# Nanobody variants against a Pseudomonas peptidase inhibitor

The target was a peptidase inhibitor from Pseudomonas: MPNNPDQCDVSVAQYTLGQKCTPELLEEVRALANGAPVRATGPTYPSTFDRRPRRINLHTNADRIIISIHCG

The starting nanobody, numbered sequentially, was: QVQLQESGGGLVQAGGSLRLSCAASGRTFSTLLMGWYRQAPGKEREFVATINRKGGTLYADSVKGRFTISRDNAKNTVYLQMNSLKPEDTAVYYCAAIDPRRAGVYLRNPTIYDYWGQGTQVTVSS

The predicted pose of the binder on its target:
Amino acid sequence: MPNNPDQCDVSVAQYTLGQKCTPELLEEVRALANGAPVRATGPTYPSTFDRRPRRINLHTNADRIIISIHCG
Amino acid sequence: QVQLQESGGGLVQAGGSLRLSCAASGRTFSTLLMGWYRQAPGKEREFVATINRKGGTLYADSVKGRFTISRDNAKNTVYLQMNSLKPEDTAVYYCAAIDPRRAGVYLRNPTIYDYWGQGTQVTVSS
Repeated sequence: MPNNPDQCDVSVAQYTLGQKCTPELLEEVRALANGAPVRATGPTYPSTFDRRPRRINLHTNADRIIISIHCG
Repeated sequence: QVQLQESGGGLVQAGGSLRLSCAASGRTFSTLLMGWYRQAPGKEREFVATINRKGGTLYADSVKGRFTISRDNAKNTVYLQMNSLKPEDTAVYYCAAIDPRRAGVYLRNPTIYDYWGQGTQVTVSS
């Protein structure tokens, strides 16, 4: 089945839940996502107002542990 | 529930090429994260490459640019094309798989993989 090119595929990053978010892990997810944009979000990262439906967001807690994954 | 069988190993001279195959049987091959690991005598099993259901890939630094992992979901098979082989590539090569929906796993750590093949020997002579 073809993928929906207008949305990110969060399943690519599900393995990261509970891991510490590091620059190395972000690059790993980008490679697995065939170069899709990937960023970290959470209380220790800058806020933005942009929305990018193809971008994978690894959302972290204050300890930079990944707790959820969203497109946007 | 998933059985993996490697093939394609053998003896090759340095600079040569081999292509390994890993045939999978059982359910849901197309959803699994598949990988290759290798183990030289007296060493720990080490990560070589992985490929997800969408074809995204990771490689160990020692093989990047020389090895290519690929998958054919219609044939339930994952491949490892090994070019520019070196004597240090000599090892038993293992195919491995895990359901990628598992959380909190480190893909380069062999202990997290649920399914393993029996291995195929690759020997690179100088």

All structures and binding outcomes described here were predicted by computer rather than measured.

## 1. G55K and V105T

With G55K and V105T installed, the nanobody was predicted to be an inferior binder. In the parent, CDR2 residue G55 only grazed target N34, whereas V105 in CDR3 lay against target Y15 and made backbone hydrogen bonds to Y15 and Q19. The variant could not be placed reliably. Threonine's hydroxyl may have suited the aromatic neighbour poorly, although the edits were not separated.

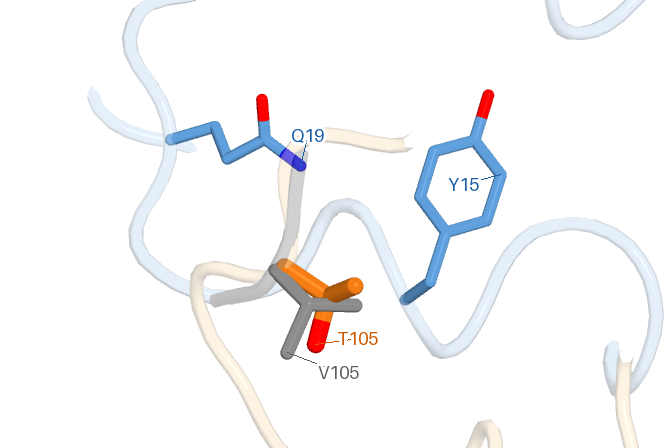
V105T beside target Y15 and Q19, with the old side chain gray, the new one orange and target residues blue. Each close-up shows one of several predicted models, with close polar atoms joined by dashes; the text counts only contacts that most of the models share.

## 2. R101N and A103V

It was through R101N and A103V that CDR3 was modified, and predicted affinity rose. N101 lost arginine's backbone hydrogen bond to target Q14 and made no consistent contact. V103, however, reached both Q14 and L17 of the target, where alanine had met only L17. The added nonpolar surface plausibly outweighed the lost bond. This variant became the parent.

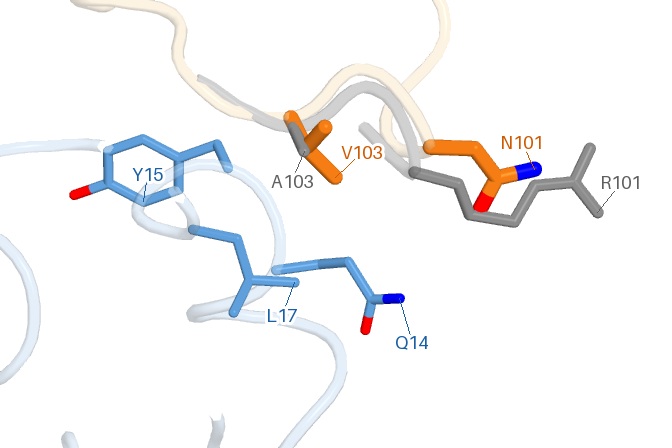
A103V and R101N with target Q14, Y15 and L17.

## 3. G56S and L58K

Following G56S and L58K, the nanobody was expected to bind far more weakly. G56 had lightly touched target A31, L32 and N34, while L58 had rested on the target helix at E28 and L32. No dependable complex emerged. Serine may have crowded the loop, or lysine may have been a poor substitute for leucine's nonpolar packing, despite the nearby glutamate.

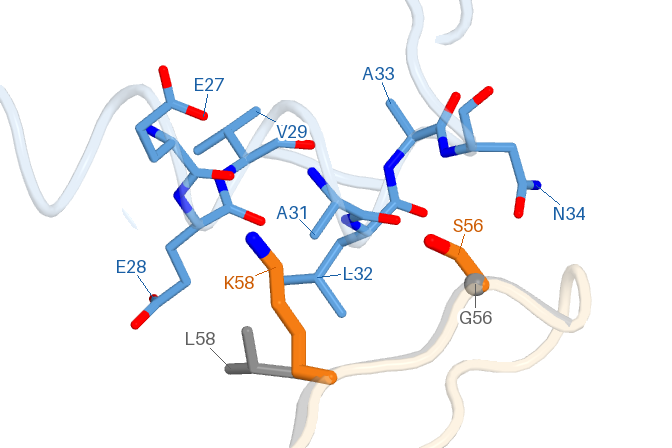
L58K and G56S overlaid on the parent's pose, near target E28, A31, L32 and N34.

## 4. V103L and R108S

With V103L and R108S installed, the modelled binder was markedly inferior. The edits enlarged the side chain against target Q14 and L17 and removed the arginine that formed a salt bridge with target E28. Serine can supply neither that charge nor that reach, but without a trustworthy pose, a poor fit of leucine remained equally possible.

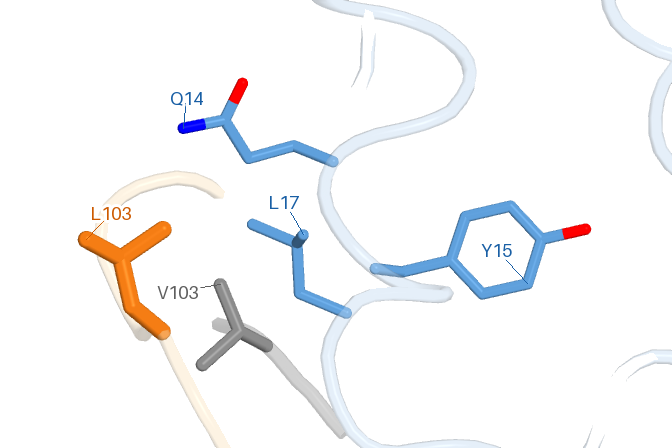
V103L overlaid on the parent's pose, with target Q14, Y15 and L17.

## 5. R53L and L58R

The edits R53L and L58R modified CDR2, and computed affinity fell sharply. Leucine's side chain could not reproduce the hydrogen bond from R53 to target S11, and arginine brought bulk and charge to the site against target E28 and L32. The binding geometry was unresolved. Both basic replacements of L58 had fared badly, though each had a companion edit.

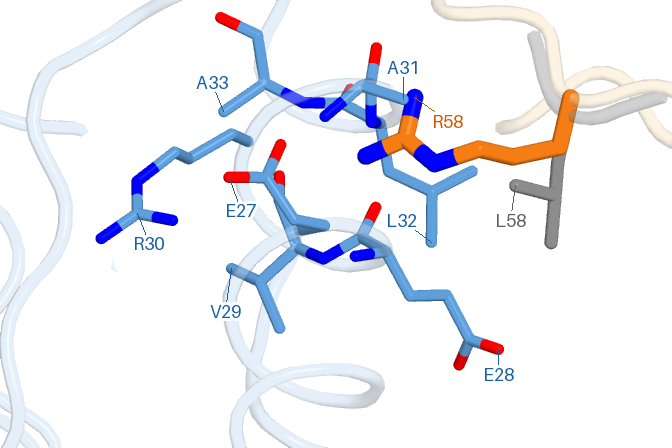
L58R overlaid on the parent's pose, beside target residues E27 to A33.

## 6. G56N and Y106F

Following G56N and Y106F, predicted binding was much weaker. Asparagine added a side chain where glycine had skirted target A31, L32 and N34, and phenylalanine removed the hydroxyl from a ring lying against target Q19. No reliable structure was obtained. As in variant 3, the loop may have needed glycine's small size or backbone freedom.

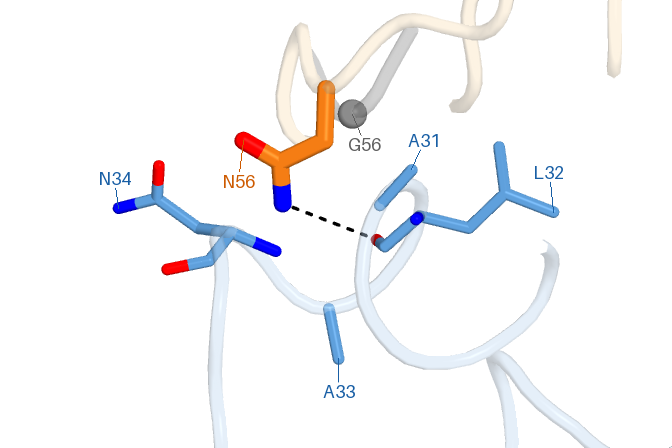
G56N with target A31, L32, A33 and N34.

## 7. L107N

With only L107N installed, the nanobody was predicted to be a far poorer binder. L107 had packed against the ring of target Y15, and the variant had no convincing placement. Because asparagine is close to leucine in size but polar, the result suggested that this contact depended on hydrophobic character.

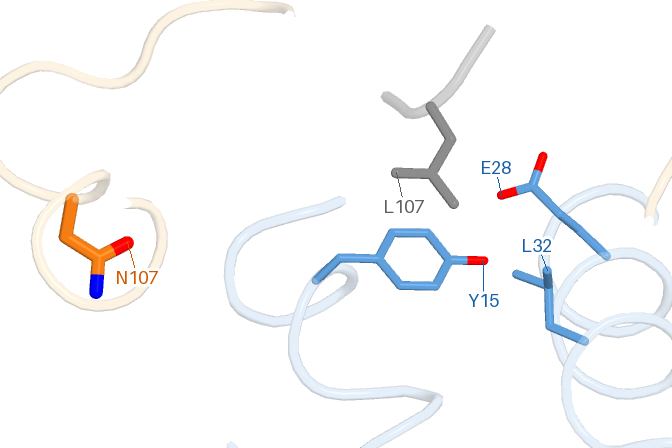
L107N overlaid on the parent's pose, with target Y15, E28 and L32.

## 8. R53Q

It was through R53Q alone that the parent was modified, and its computed affinity rose. Glutamine preserved the hydrogen bond to target S11. The neighbouring K54 gained packing against target D9 and V12, although V103 lost its contact with target Q14. A shorter, neutral side chain may have let the lysine settle more closely. The edit was carried forward.

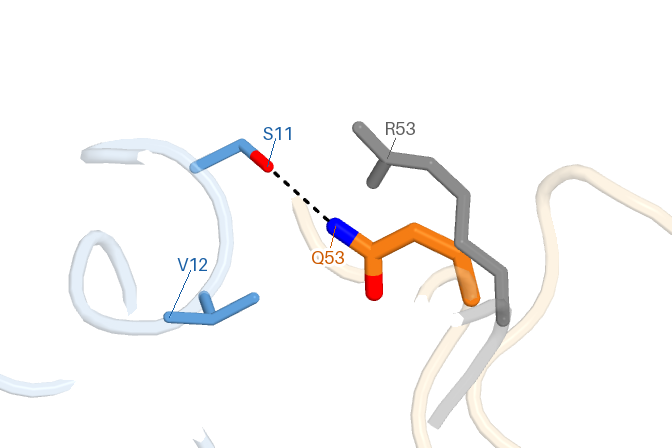
R53Q with target S11 and V12.

## 9. V105Y and R108N

Following V105Y and R108N, the nanobody was expected to bind much more weakly. Tyrosine added bulk where the binder's backbone bonded to target Y15 and Q19, and asparagine removed the charge paired with target E28. The complex could not be modelled with confidence. Together with variant 4, this implicated the salt bridge without isolating it.

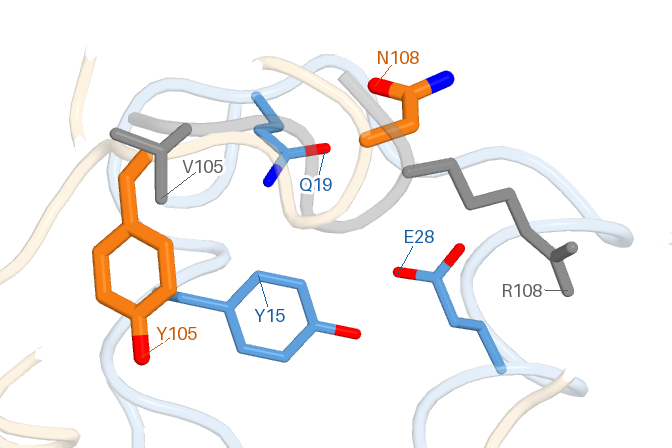
V105Y and R108N with target Y15, Q19 and E28.

## 10. Y106H and L107I

With Y106H and L107I installed, the binder was predicted to be roughly equivalent. Histidine kept tyrosine's packing against target Q19 and added a hydrogen bond to it. Isoleucine took over leucine's contact with target Y15, which V105 now also packed against. Both positions apparently tolerated related side chains, but the parent was retained.

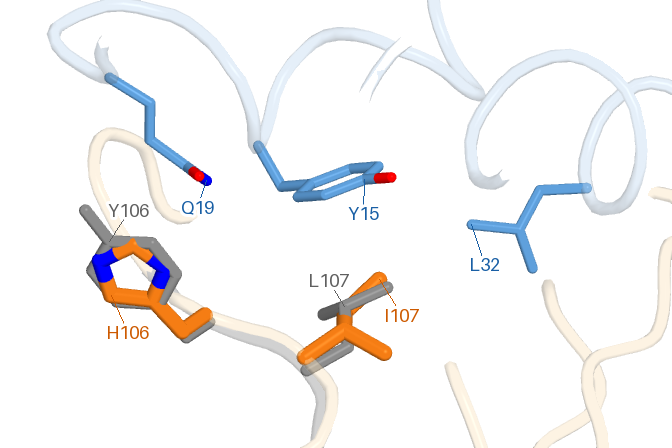
L107I and Y106H with target Y15, Q19 and L32.

## 11. K54I and L107M

The edits K54I and L107M modified two loops, and modelled affinity fell steeply. I54 contacted target V12, A33 and N34 but lost lysine's salt bridge and packing with D9. M107 kept target Y15 and reached L32, while V105 lost its backbone hydrogen bond to Y15. The new contacts apparently could not compensate for these polar interactions.

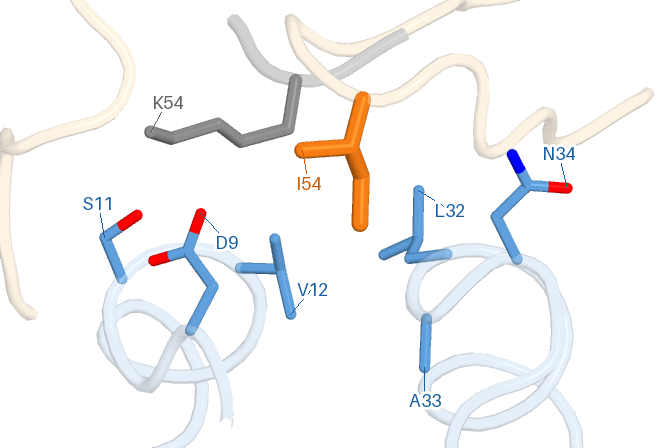
K54I among target residues including D9, V12, A33 and N34.

## 12. G55K and N101R

Following G55K and N101R, the nanobody was predicted to bind more strongly. R101 regained its backbone hydrogen bond to target Q14, and V103 again packed against that residue. K55, like glycine, only brushed target N34. The contacts thus favored the arginine as the explanation, and hinted that V105T had been the liability in variant 1. Both edits were carried forward.

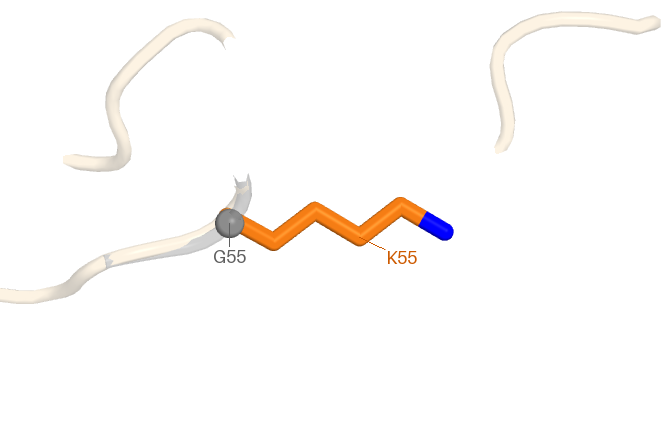
G55K, with no target residue near enough to be drawn.

## 13. V105Y

With V105Y installed alone, the computed binder was inferior. Tyrosine retained valine's backbone hydrogen bonds to target Y15 and Q19 and even added packing against Y15, so the contacts did not explain the decline.

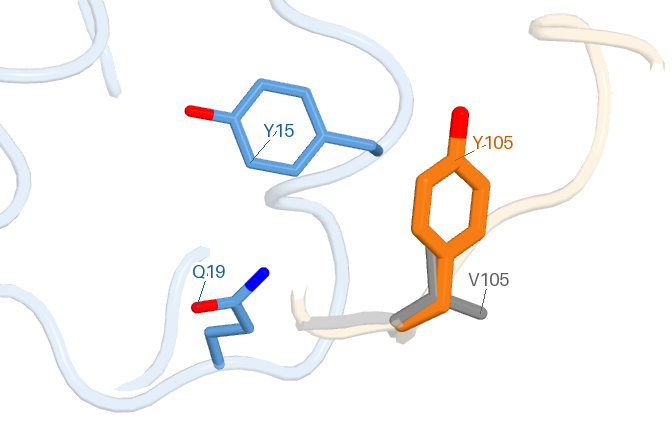
V105Y with target Y15 and Q19.

## 14. N52L and R102V

It was through N52L and R102V that the parent was modified, and expected affinity dropped greatly. N52 had hydrogen bonded to the backbone of target L32, whereas R102 had scarcely met target Q14 and Y15. Loss of the asparagine amide seemed the likelier cause, though the variant's pose was uncertain and R102 might have supported the loop's shape.

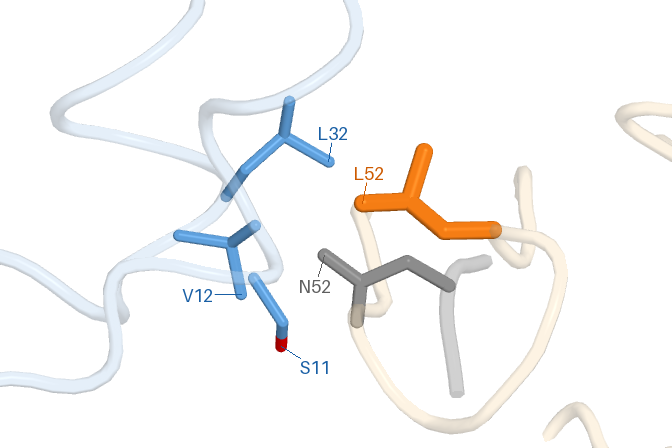
N52L with target S11, V12 and L32.

## 15. Q53V

Following Q53V, modelled binding was weaker. Valine lost glutamine's hydrogen bond to target S11 and formed no stable contact in its place. Since arginine had also made that bond, the position appeared to favor a polar side chain long enough to reach the serine.

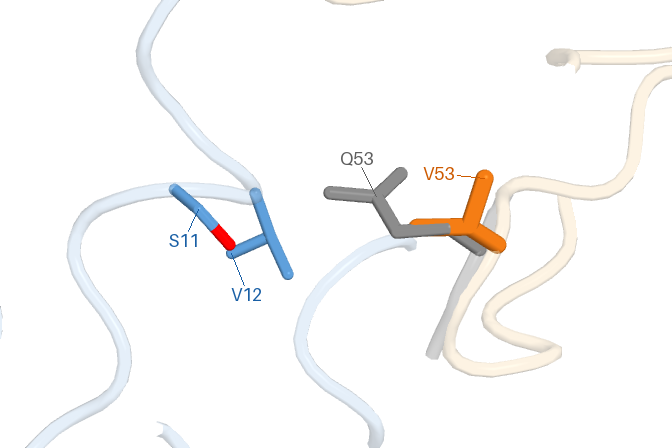
Q53V with target S11 and V12.

## 16. V105Y and L107N

With V105Y and L107N installed, the nanobody was predicted to be a much inferior binder. V105 had bonded through its backbone to target Y15 and Q19, and L107 had packed against Y15. No credible pose was found. Each edit had been unfavorable alone, and the added ring evidently did not replace leucine's hydrophobic contact.

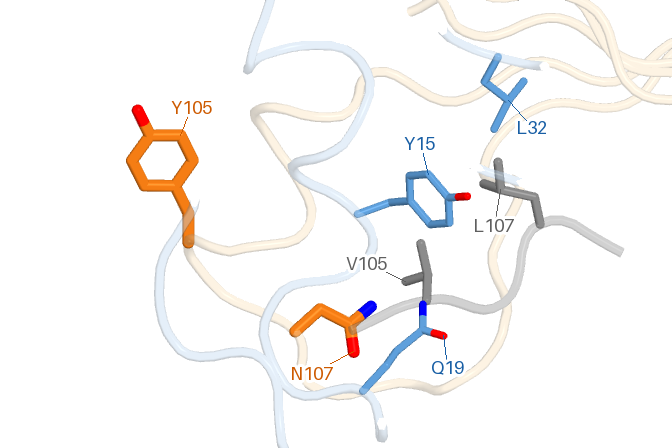
V105Y and L107N overlaid on the parent's pose, with target Y15, Q19 and L32.

## The final design and the target's preferences

Variant 12 ranked highest, with a confidently modelled interface and far better predicted binding than the start. Its net edits were R53Q, G55K and A103V: QVQLQESGGGLVQAGGSLRLSCAASGRTFSTLLMGWYRQAPGKEREFVATINQKKGTLYADSVKGRFTISRDNAKNTVYLQMNSLKPEDTAVYYCAAIDPRRVGVYLRNPTIYDYWGQGTQVTVSS

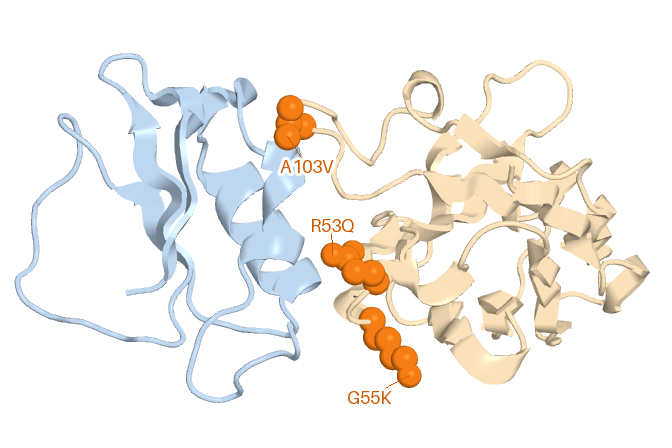
The final complex, with the target pale blue, the binder pale orange and side chains differing from the start as orange spheres.

In CDR2, the predictions favored mainly polar contacts: N52 against the backbone of target L32, glutamine at 53 for target S11, and lysine at 54 for target D9. They also favored keeping glycine at 56 and leucine at 58 beside the target helix, while position 55 accommodated lysine.

In CDR3, the backbones of R101, G104 and V105 bonded to target Q14, Y15, L17 and Q19. Around these bonds, the predictions favored valine at 103 and 105, a polar ring at 106 for target Q19, leucine or isoleucine at 107 for target Y15, and arginine at 108 for target E28.

Single edits argued against valine at 53, tyrosine at 105 and especially asparagine at 107. Paired edits argued, less conclusively, against losing either salt bridge, making 52 nonpolar, enlarging 56 or placing a positive charge at 58. Additional contacts did not by themselves ensure better predicted binding.